The target is a KfrA N-terminal DNA-binding domain-containing protein from Paenibacillaceae.

Target sequence: MARTSSFSNSDLSWECSQVKRKILNDAKKGRITRISKSVVFELIAARPRIGLKSSRMLWAGPQREYLESWFVKLEEELQLIFDSPPDADPTQTRSEELSKNYSILEAKVTHLTDLVATYRDALEKLRLENVKLRELTILRFGHIDTEAN

Starting minibinder: SLPENIALIIAGEPNGFSALKRYLRMQAARMSPEDALAFLYEQQEEVKDIMDELGSAAGMSAEEMFEIGEAIADVIDEVINEVEDAEEAEENQ

The predicted pose of the binder on its target:
């Protein structure tokens, strides 16, 4: 029997990423020192695009394997944060983290910049073509034939 | 506005992320810290729907829309952290 879902896989991926961002930030600021799988899945279930009253539908449904794999990765990232003492040699640790973060951000920015430039050009071409086609349609037929359909 | 800034980012405006960050900072500066945080979280919640609409119209793949949406959410999160850090500093006075 196939289960139907009120949310897409894209909605789930997005909301999981938002929950992860919040948890990692809280861990970096020392606001949490441990996590519970059940608490995390309840946070995901409460997200706007998921909208479940409890996490039961998440781990009883077709997305269970994705969520379990995602949670393992979250635990790995959290362990790195918990293993880093917040006040130990902040100059040296901060320099190492800044260098790693800079490299990751630089690669992401380069990729996104190339991508956005490509889409900018395509969007402008389509916008201009749409305007031209509408003008030609009006000139040739005297109106835009949208209400006849 | 958030949809206008996202549209500029999708269009490849070179300063699009900086302009978004500046817009959010300006709006947050006009509010109490509590109202600024509520505003910023609400903006962050809207990112996916705006990206799905504008990104789809631009012919972006799902992977590209997700990556750009995440970068936008990260910028909003940076401003959230600035507001929280400023509030904590004031409480310590």
């Amino acid at each position: 029997m196939a289960r139907t879902s009120s949310f897409s896989n894209s909605d789930l991926s997005w909301e999981c990423s938002q929950v992860k961002r919040k948890i990692l930030n809280d861990a970096k600021k020392g606001r949490i020192t441990r996590i519970s799988k059940s608490v995390v899945f309840e946070l995901i279930a409460a997200r706007p695009r998921i909208g479940l009253k409890s996490s039961r539908m998440l781990w009883a449904g077709p997305q269970r394997e994705y969520l379990e794999s995602w949670f393992v990765k979250l635990e790995e990232e959290l362990q790195l944060i918990f293993d880093s003492p917040p006040d130990a040699d902040p100059t040296q640790t901060r320099s190492e983290e800044l260098s790693k973060n800079y490299s990751i951000l630089e690669a992401k920015v380069t990729h996104l910049t190339d991508l956005v430039a490509t889409y900018r050009d395509a969007l402008e071409k389509l916008r201009l073509e749409n305007v031209k086609l509408r003008e030609l349609t009006i000139l040739r037929f005297g109106h835009i034939d949208t209400e006849a359909n | 506005s958030l949809p206008e800034n996202i549209a500029l980012i999708i269009a490849g405006e070179p300063n699009g992320f900086s302009a978004l960050k500046r817009y959010l900072r300006m709006q947050a500066a006009r509010m109490s810290p509590e109202d600024a945080l509520a505003f910023l979280y609400e903006q962050q919640e809207e990112v996916k729907d705006i990206m799905d609409e504008l990104g789809s119209a631009a012919g972006m793949s799902a992977e590209e829309m997700f990556e750009i949406g995440e970068a936008i959410a990260d910028v909003i999160d940076e401003v959230i952290n600035e507001v929280e850090d400023a509030e904590e500093a004031e409480e310590n006075q």

All structures and binding changes here are computed predictions, not measurements.

Q: Binder Glu78, on helix 4, has no steady target contact. Does Glu78 to Phe tighten or loosen the modelled complex?

A: It tightens it. The pose shifts and the ring packs against target Leu98 and Tyr102, a hydrophobic patch that probably suits it better than a charge. This design becomes the parent sequence.

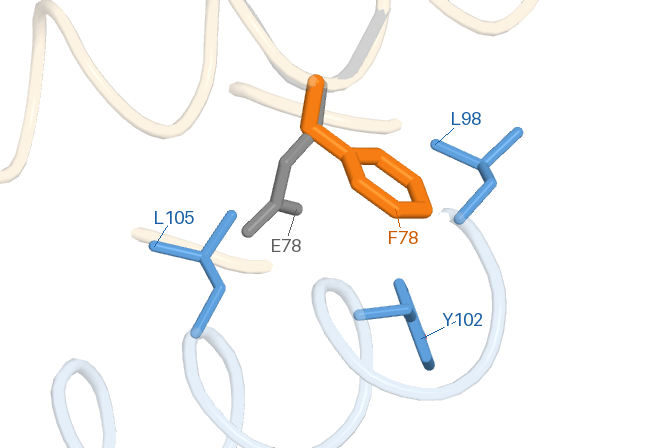
Glu78 to Phe near target Leu98, Tyr102 and Leu105, with the old binder laid onto the new pose (old side chain gray, new orange, target blue). Dashes in these pictures mark polar contacts in a single prediction; some don't hold up in repeat predictions, and the text doesn't count them.

Q: Binder Lys21, on helix 2, makes no lasting target contact. Does Lys21 to Val give better predicted affinity than the parent sequence?

A: No, about equal. Valine also stays clear of the target, and the change is dropped.

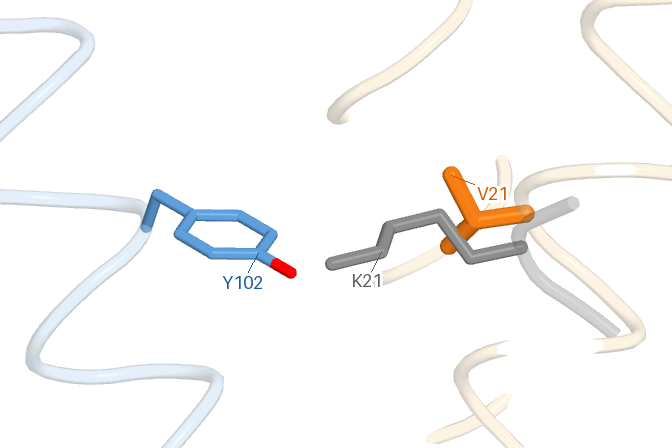
Lys21 to Val, shown with target Tyr102.

Q: Binder Glu82, on helix 4, also lacks a steady partner. Is predicted binding lost with Glu82 to Ile?

A: No, it is preserved. Isoleucine finds no partner either, and a hydrophobic group presumably needs one to help. The parent sequence stands.

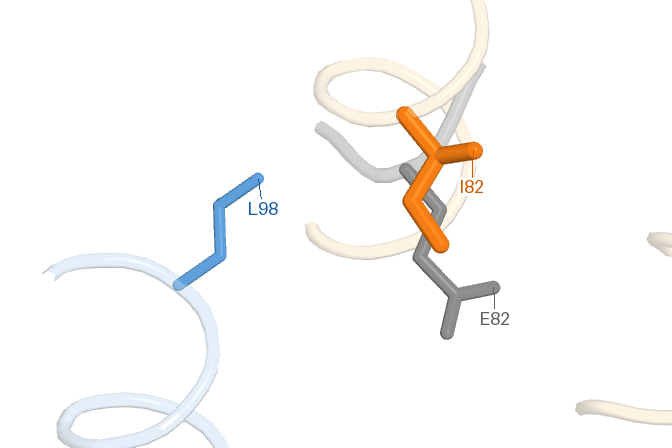
Glu82 to Ile, shown with target Leu98.

Q: Binder Glu88, late in helix 4, grazes target Arg31. Is Glu88 to Gln a predicted gain in affinity?

A: No, affinity is essentially unchanged. That light contact disappears, as does a like-charge approach between binder Asp52 and target Asp11. The charge at 88 seems dispensable, and the change is not kept.

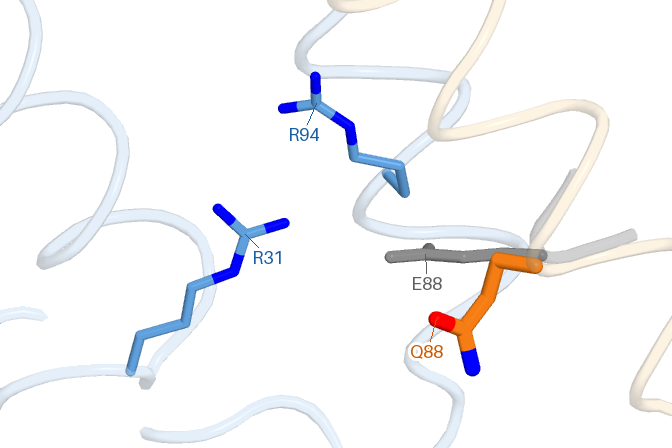
Glu88 to Gln, shown with target Arg31 and Arg94.

Q: Neither binder Gly12, in a loop, nor Ala71, on helix 4, steadily touches the target. Is Gly12 to Gln with Ala71 to Trp worth pursuing?

A: No, it is predicted to bind worse. Gln12 touches nothing on the target, while Trp71 meets target Tyr102 and Leu112 in a shifted pose. The bulky ring may unsettle the fit, or the loop may need glycine's flexibility.

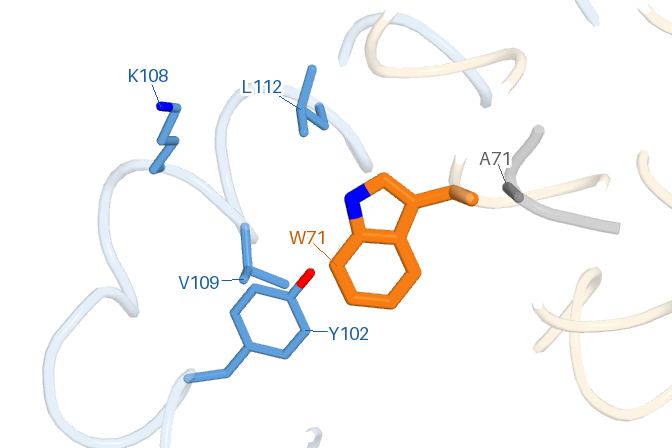
Ala71 to Trp, shown with target Tyr102, Lys108, Val109 and Leu112.

Q: Binder Ile9, on helix 1, has no steady target contact, while Asp74, on helix 4, forms a salt bridge with target Arg21. Which is predicted to bind more tightly, Ile9 to Met with Asp74 to Gly, or the parent sequence?

A: The parent sequence, by far. Neither new residue engages the target, although binder Glu64 now packs against target Leu115. Losing the bridge and placing a helix-weakening glycine are likely causes, but Met9 may contribute.

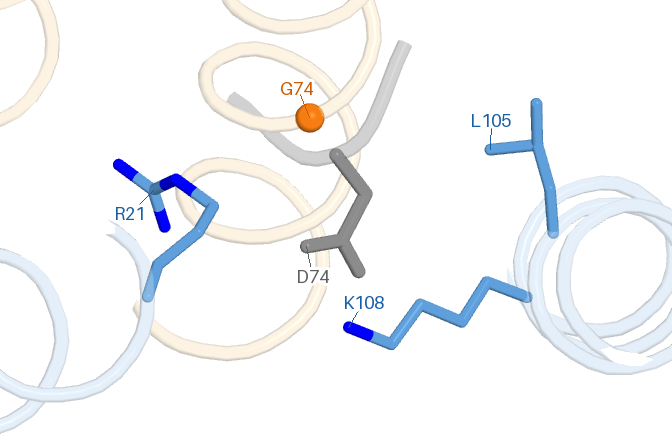
Asp74 to Gly, shown with target Arg21, Leu105 and Lys108.

Q: On binder helix 4, Phe66 rests against target Ser13 and Trp14, and Glu67 brushes target Leu112. Does Phe66 to Leu with Glu67 to Gln tighten or loosen the modelled complex?

A: It loosens it greatly. Leu66 keeps Trp14 but loses Ser13, and Gln67 still brushes Leu112. A broad aromatic ring may cover this surface better, though the lost charge at 67 could also matter.

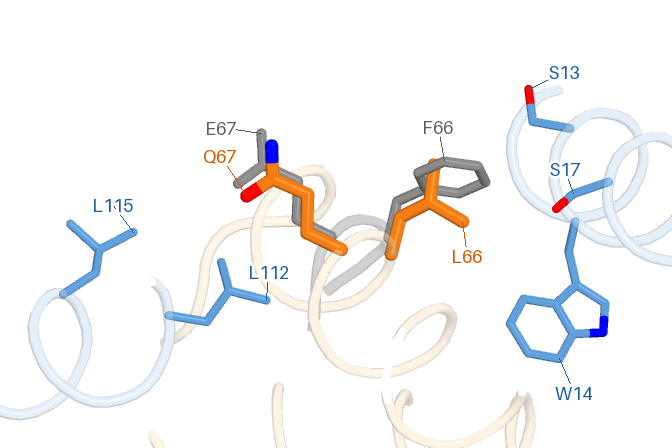
Phe66 to Leu and Glu67 to Gln, shown with target Ser13, Trp14, Ser17, Leu112 and Leu115.

Q: Binder Asn81, on helix 4, hydrogen-bonds to target Lys29. Does Asn81 to Leu improve predicted affinity?

A: No, it is about equal. Leucine lies against target Asn25, and binder Glu88 gains a salt bridge with Lys29, perhaps offsetting the lost bond. The parent sequence stays.

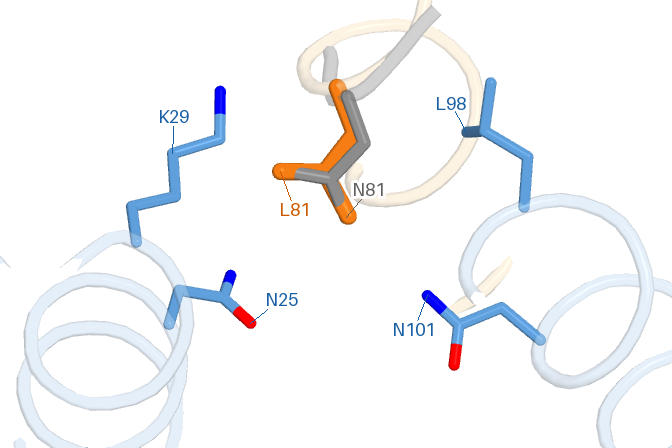
Asn81 to Leu, shown with target Asn25, Lys29, Leu98 and Asn101.

Q: Binder Glu45, on helix 3, sits near target Glu15, forms a salt bridge with Arg47 and makes a backbone hydrogen bond with Arg49. Binder Ala73, on helix 4, lightly touches target Trp14, Gln18 and Arg21. Is predicted binding lost with Glu45 to Asp and Ala73 to Leu?

A: Yes, it declines sharply, and no reliable pose emerges. The shorter aspartate may fall short of Arg47, leucine may crowd the interface, or both.

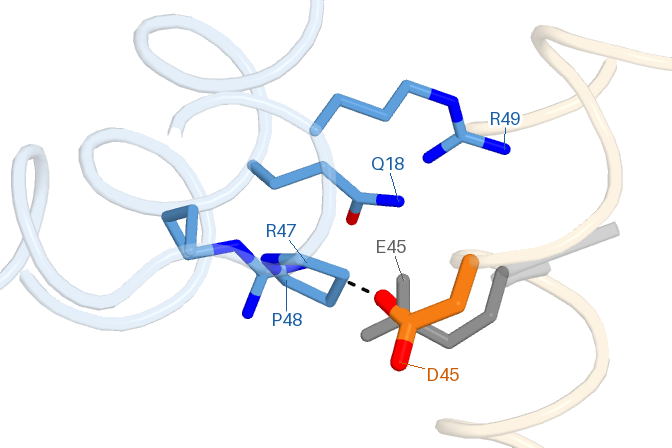
Glu45 to Asp, shown with target Gln18, Arg47, Pro48 and Arg49.

Q: Binder Glu70, on helix 4, packs against target Trp14, hydrogen-bonds to Ser17 and Gln18, and pairs with the charge of Arg21. Is Glu70 to Phe a predicted gain in affinity?

A: No, it reduces affinity severely, leaving the binder's placement uncertain. A phenyl ring cannot replace the carboxylate's hydrogen bonds or charge, which probably anchor this region.

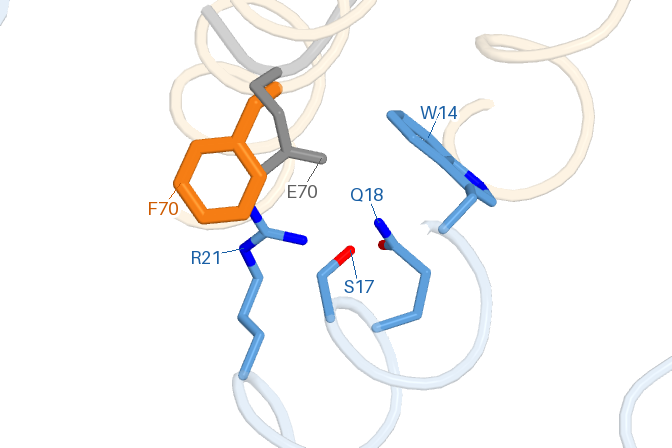
Glu70 to Phe, shown with target Trp14, Ser17, Gln18 and Arg21.

Q: Binder Phe78 sits against target Leu98 and Tyr102. Is Phe78 to Leu worth pursuing?

A: Not for binding, which is predicted to be about the same. Leucine retains only Tyr102, suggesting that hydrophobic character matters more here than a ring. Phe78 stays.

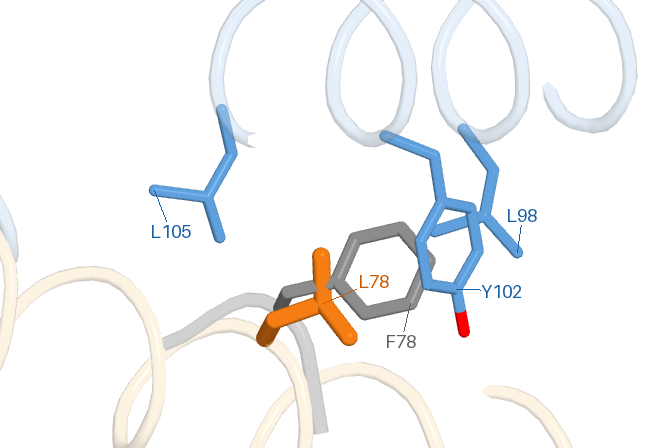
Phe78 to Leu, shown with target Leu98, Tyr102 and Leu105.

Q: Binder Lys48, on helix 3, hydrogen-bonds to target Ser10, forms a salt bridge with Asp11 and lies against Trp14 and Arg49. Which is predicted to bind more tightly, Lys48 to Glu or the parent sequence?

A: The parent sequence, by a wide margin. The variant has no dependable pose, probably because reversing the charge turns attraction to Asp11 into repulsion.

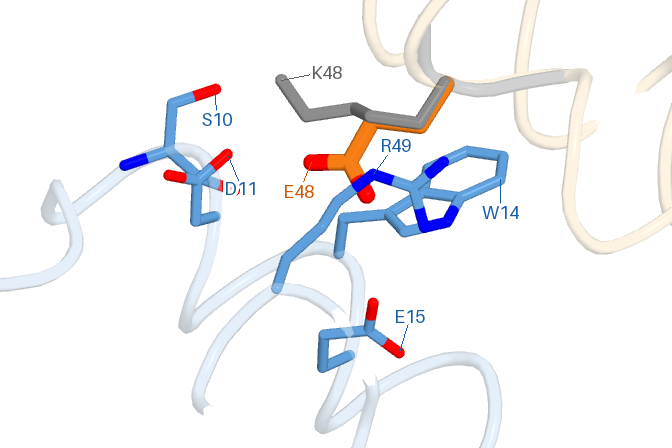
Lys48 to Glu, laid onto the earlier design's pose, with target Ser10, Asp11, Trp14, Glu15 and Arg49.

Q: Binder Glu46, on helix 3, has no steady target contact, and Asn81 hydrogen-bonds to target Lys29. Does Glu46 to Asn with Asn81 to Glu tighten or loosen the modelled complex?

A: It tightens it, and this design becomes the parent sequence. Asn46 has no partner, and Glu81 only grazes target Asn25 and Asn101. Elsewhere, binder Phe66 gains packing with target Ser17, and binder Asp77 a salt bridge with target Arg21. The benefit may be indirect, and neither change can be credited alone.

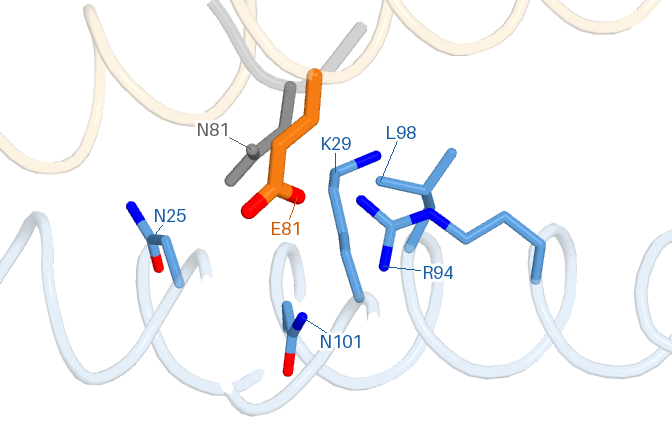
Asn81 to Glu, shown with target Asn25, Lys29, Arg94, Leu98 and Asn101.

Q: Binder Ala73 just touches target Trp14, Gln18 and Arg21. Does Ala73 to Val give better predicted affinity?

A: No, poorer. Valine presses against Trp14 and Arg21, while binder Phe66 loses target Ser17. Space here seems tight, which would also fit the earlier design containing Leu73.

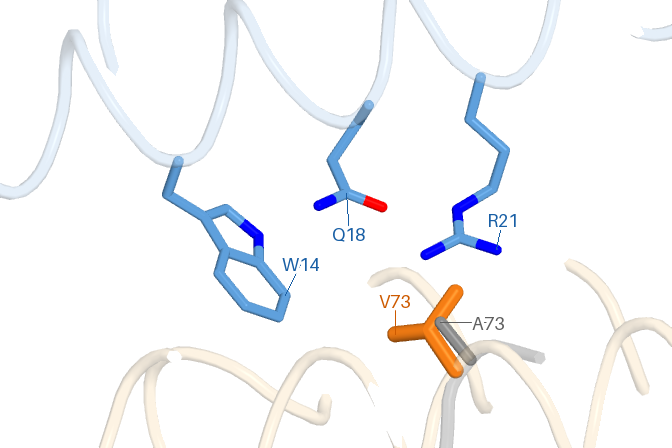
Ala73 to Val, shown with target Trp14, Gln18 and Arg21.

Q: On binder helix 4, Ala71 now skims target Leu105 and Leu112, while Asp85 forms a salt bridge with target Lys29 and packs against Arg94. Is predicted binding lost with Ala71 to Thr and Asp85 to Val?

A: No, it is preserved. Thr71 meets target Lys108 and Leu112, and Val85 meets Arg94 and Leu98. Binder Glu82 also reaches Leu98, and Glu88 pairs with Arg94. These gains may merely offset the lost Lys29 bridge, and the parent sequence stands.

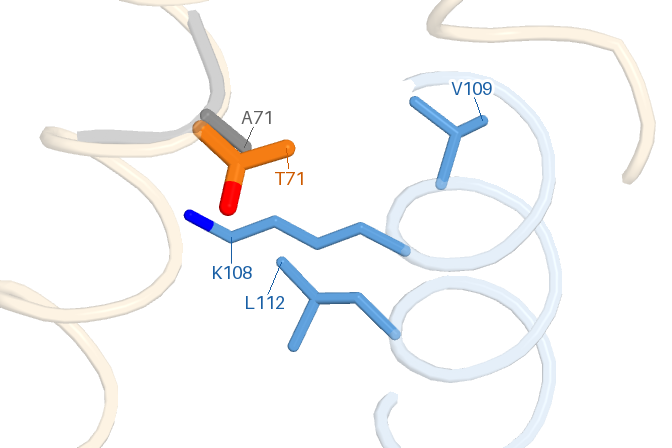
Ala71 to Thr, shown with target Lys108, Val109 and Leu112.

Q: Early in binder helix 4, Ala62 has no steady target contact, and Glu64 lightly touches target Leu115 and Tyr119. Is Ala62 to Asp with Glu64 to Gln a predicted gain in affinity?

A: No, affinity is about unchanged. Asp62 finds no partner, and Gln64 settles against Tyr119 without evident benefit. Neither change is kept.

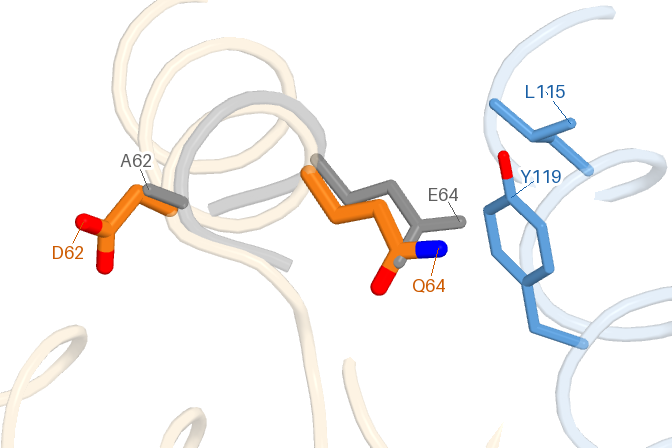
Glu64 to Gln and Ala62 to Asp, shown with target Leu115 and Tyr119.

The best design overall carries Glu46 to Asn, Glu78 to Phe and Asn81 to Glu. It has a confidently modelled interface and is predicted to bind better than the start.

Final sequence: SLPENIALIIAGEPNGFSALKRYLRMQAARMSPEDALAFLYEQQENVKDIMDELGSAAGMSAEEMFEIGEAIADVIDFVIEEVEDAEEAEENQ

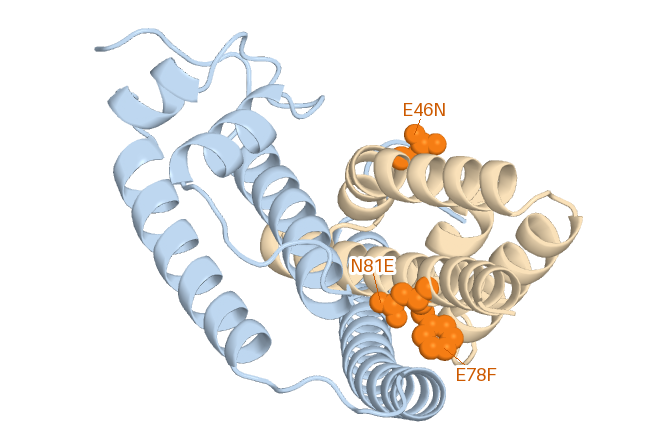
The final complex, with the target pale blue, the binder pale orange and the side chains that differ from the start as orange spheres.

The predictions favor a binder that surrounds target Trp14 with packing and matched charges. The clearest needs are binder Lys48, positive opposite target Asp11, and Glu70, acidic beside target Ser17, Gln18 and Arg21. Paired changes suggest, less firmly, keeping a long acid at binder 45, an aromatic ring at 66 and an acid at 74. They also favor Asn46 and Glu81 together.

Along the target's hydrophobic stretch, the predictions favor Phe or Leu at binder 78, against target Tyr102. Binder Ile68 and Val75 also pack along this stretch, though neither is varied here.

They disfavor reversing the charge at 48, putting a ring at 70, enlarging Ala73 and, possibly, placing a bulky residue at 71. Extra contacts alone do not ensure a predicted gain, and hydrophobic side chains that never reach the target bring none.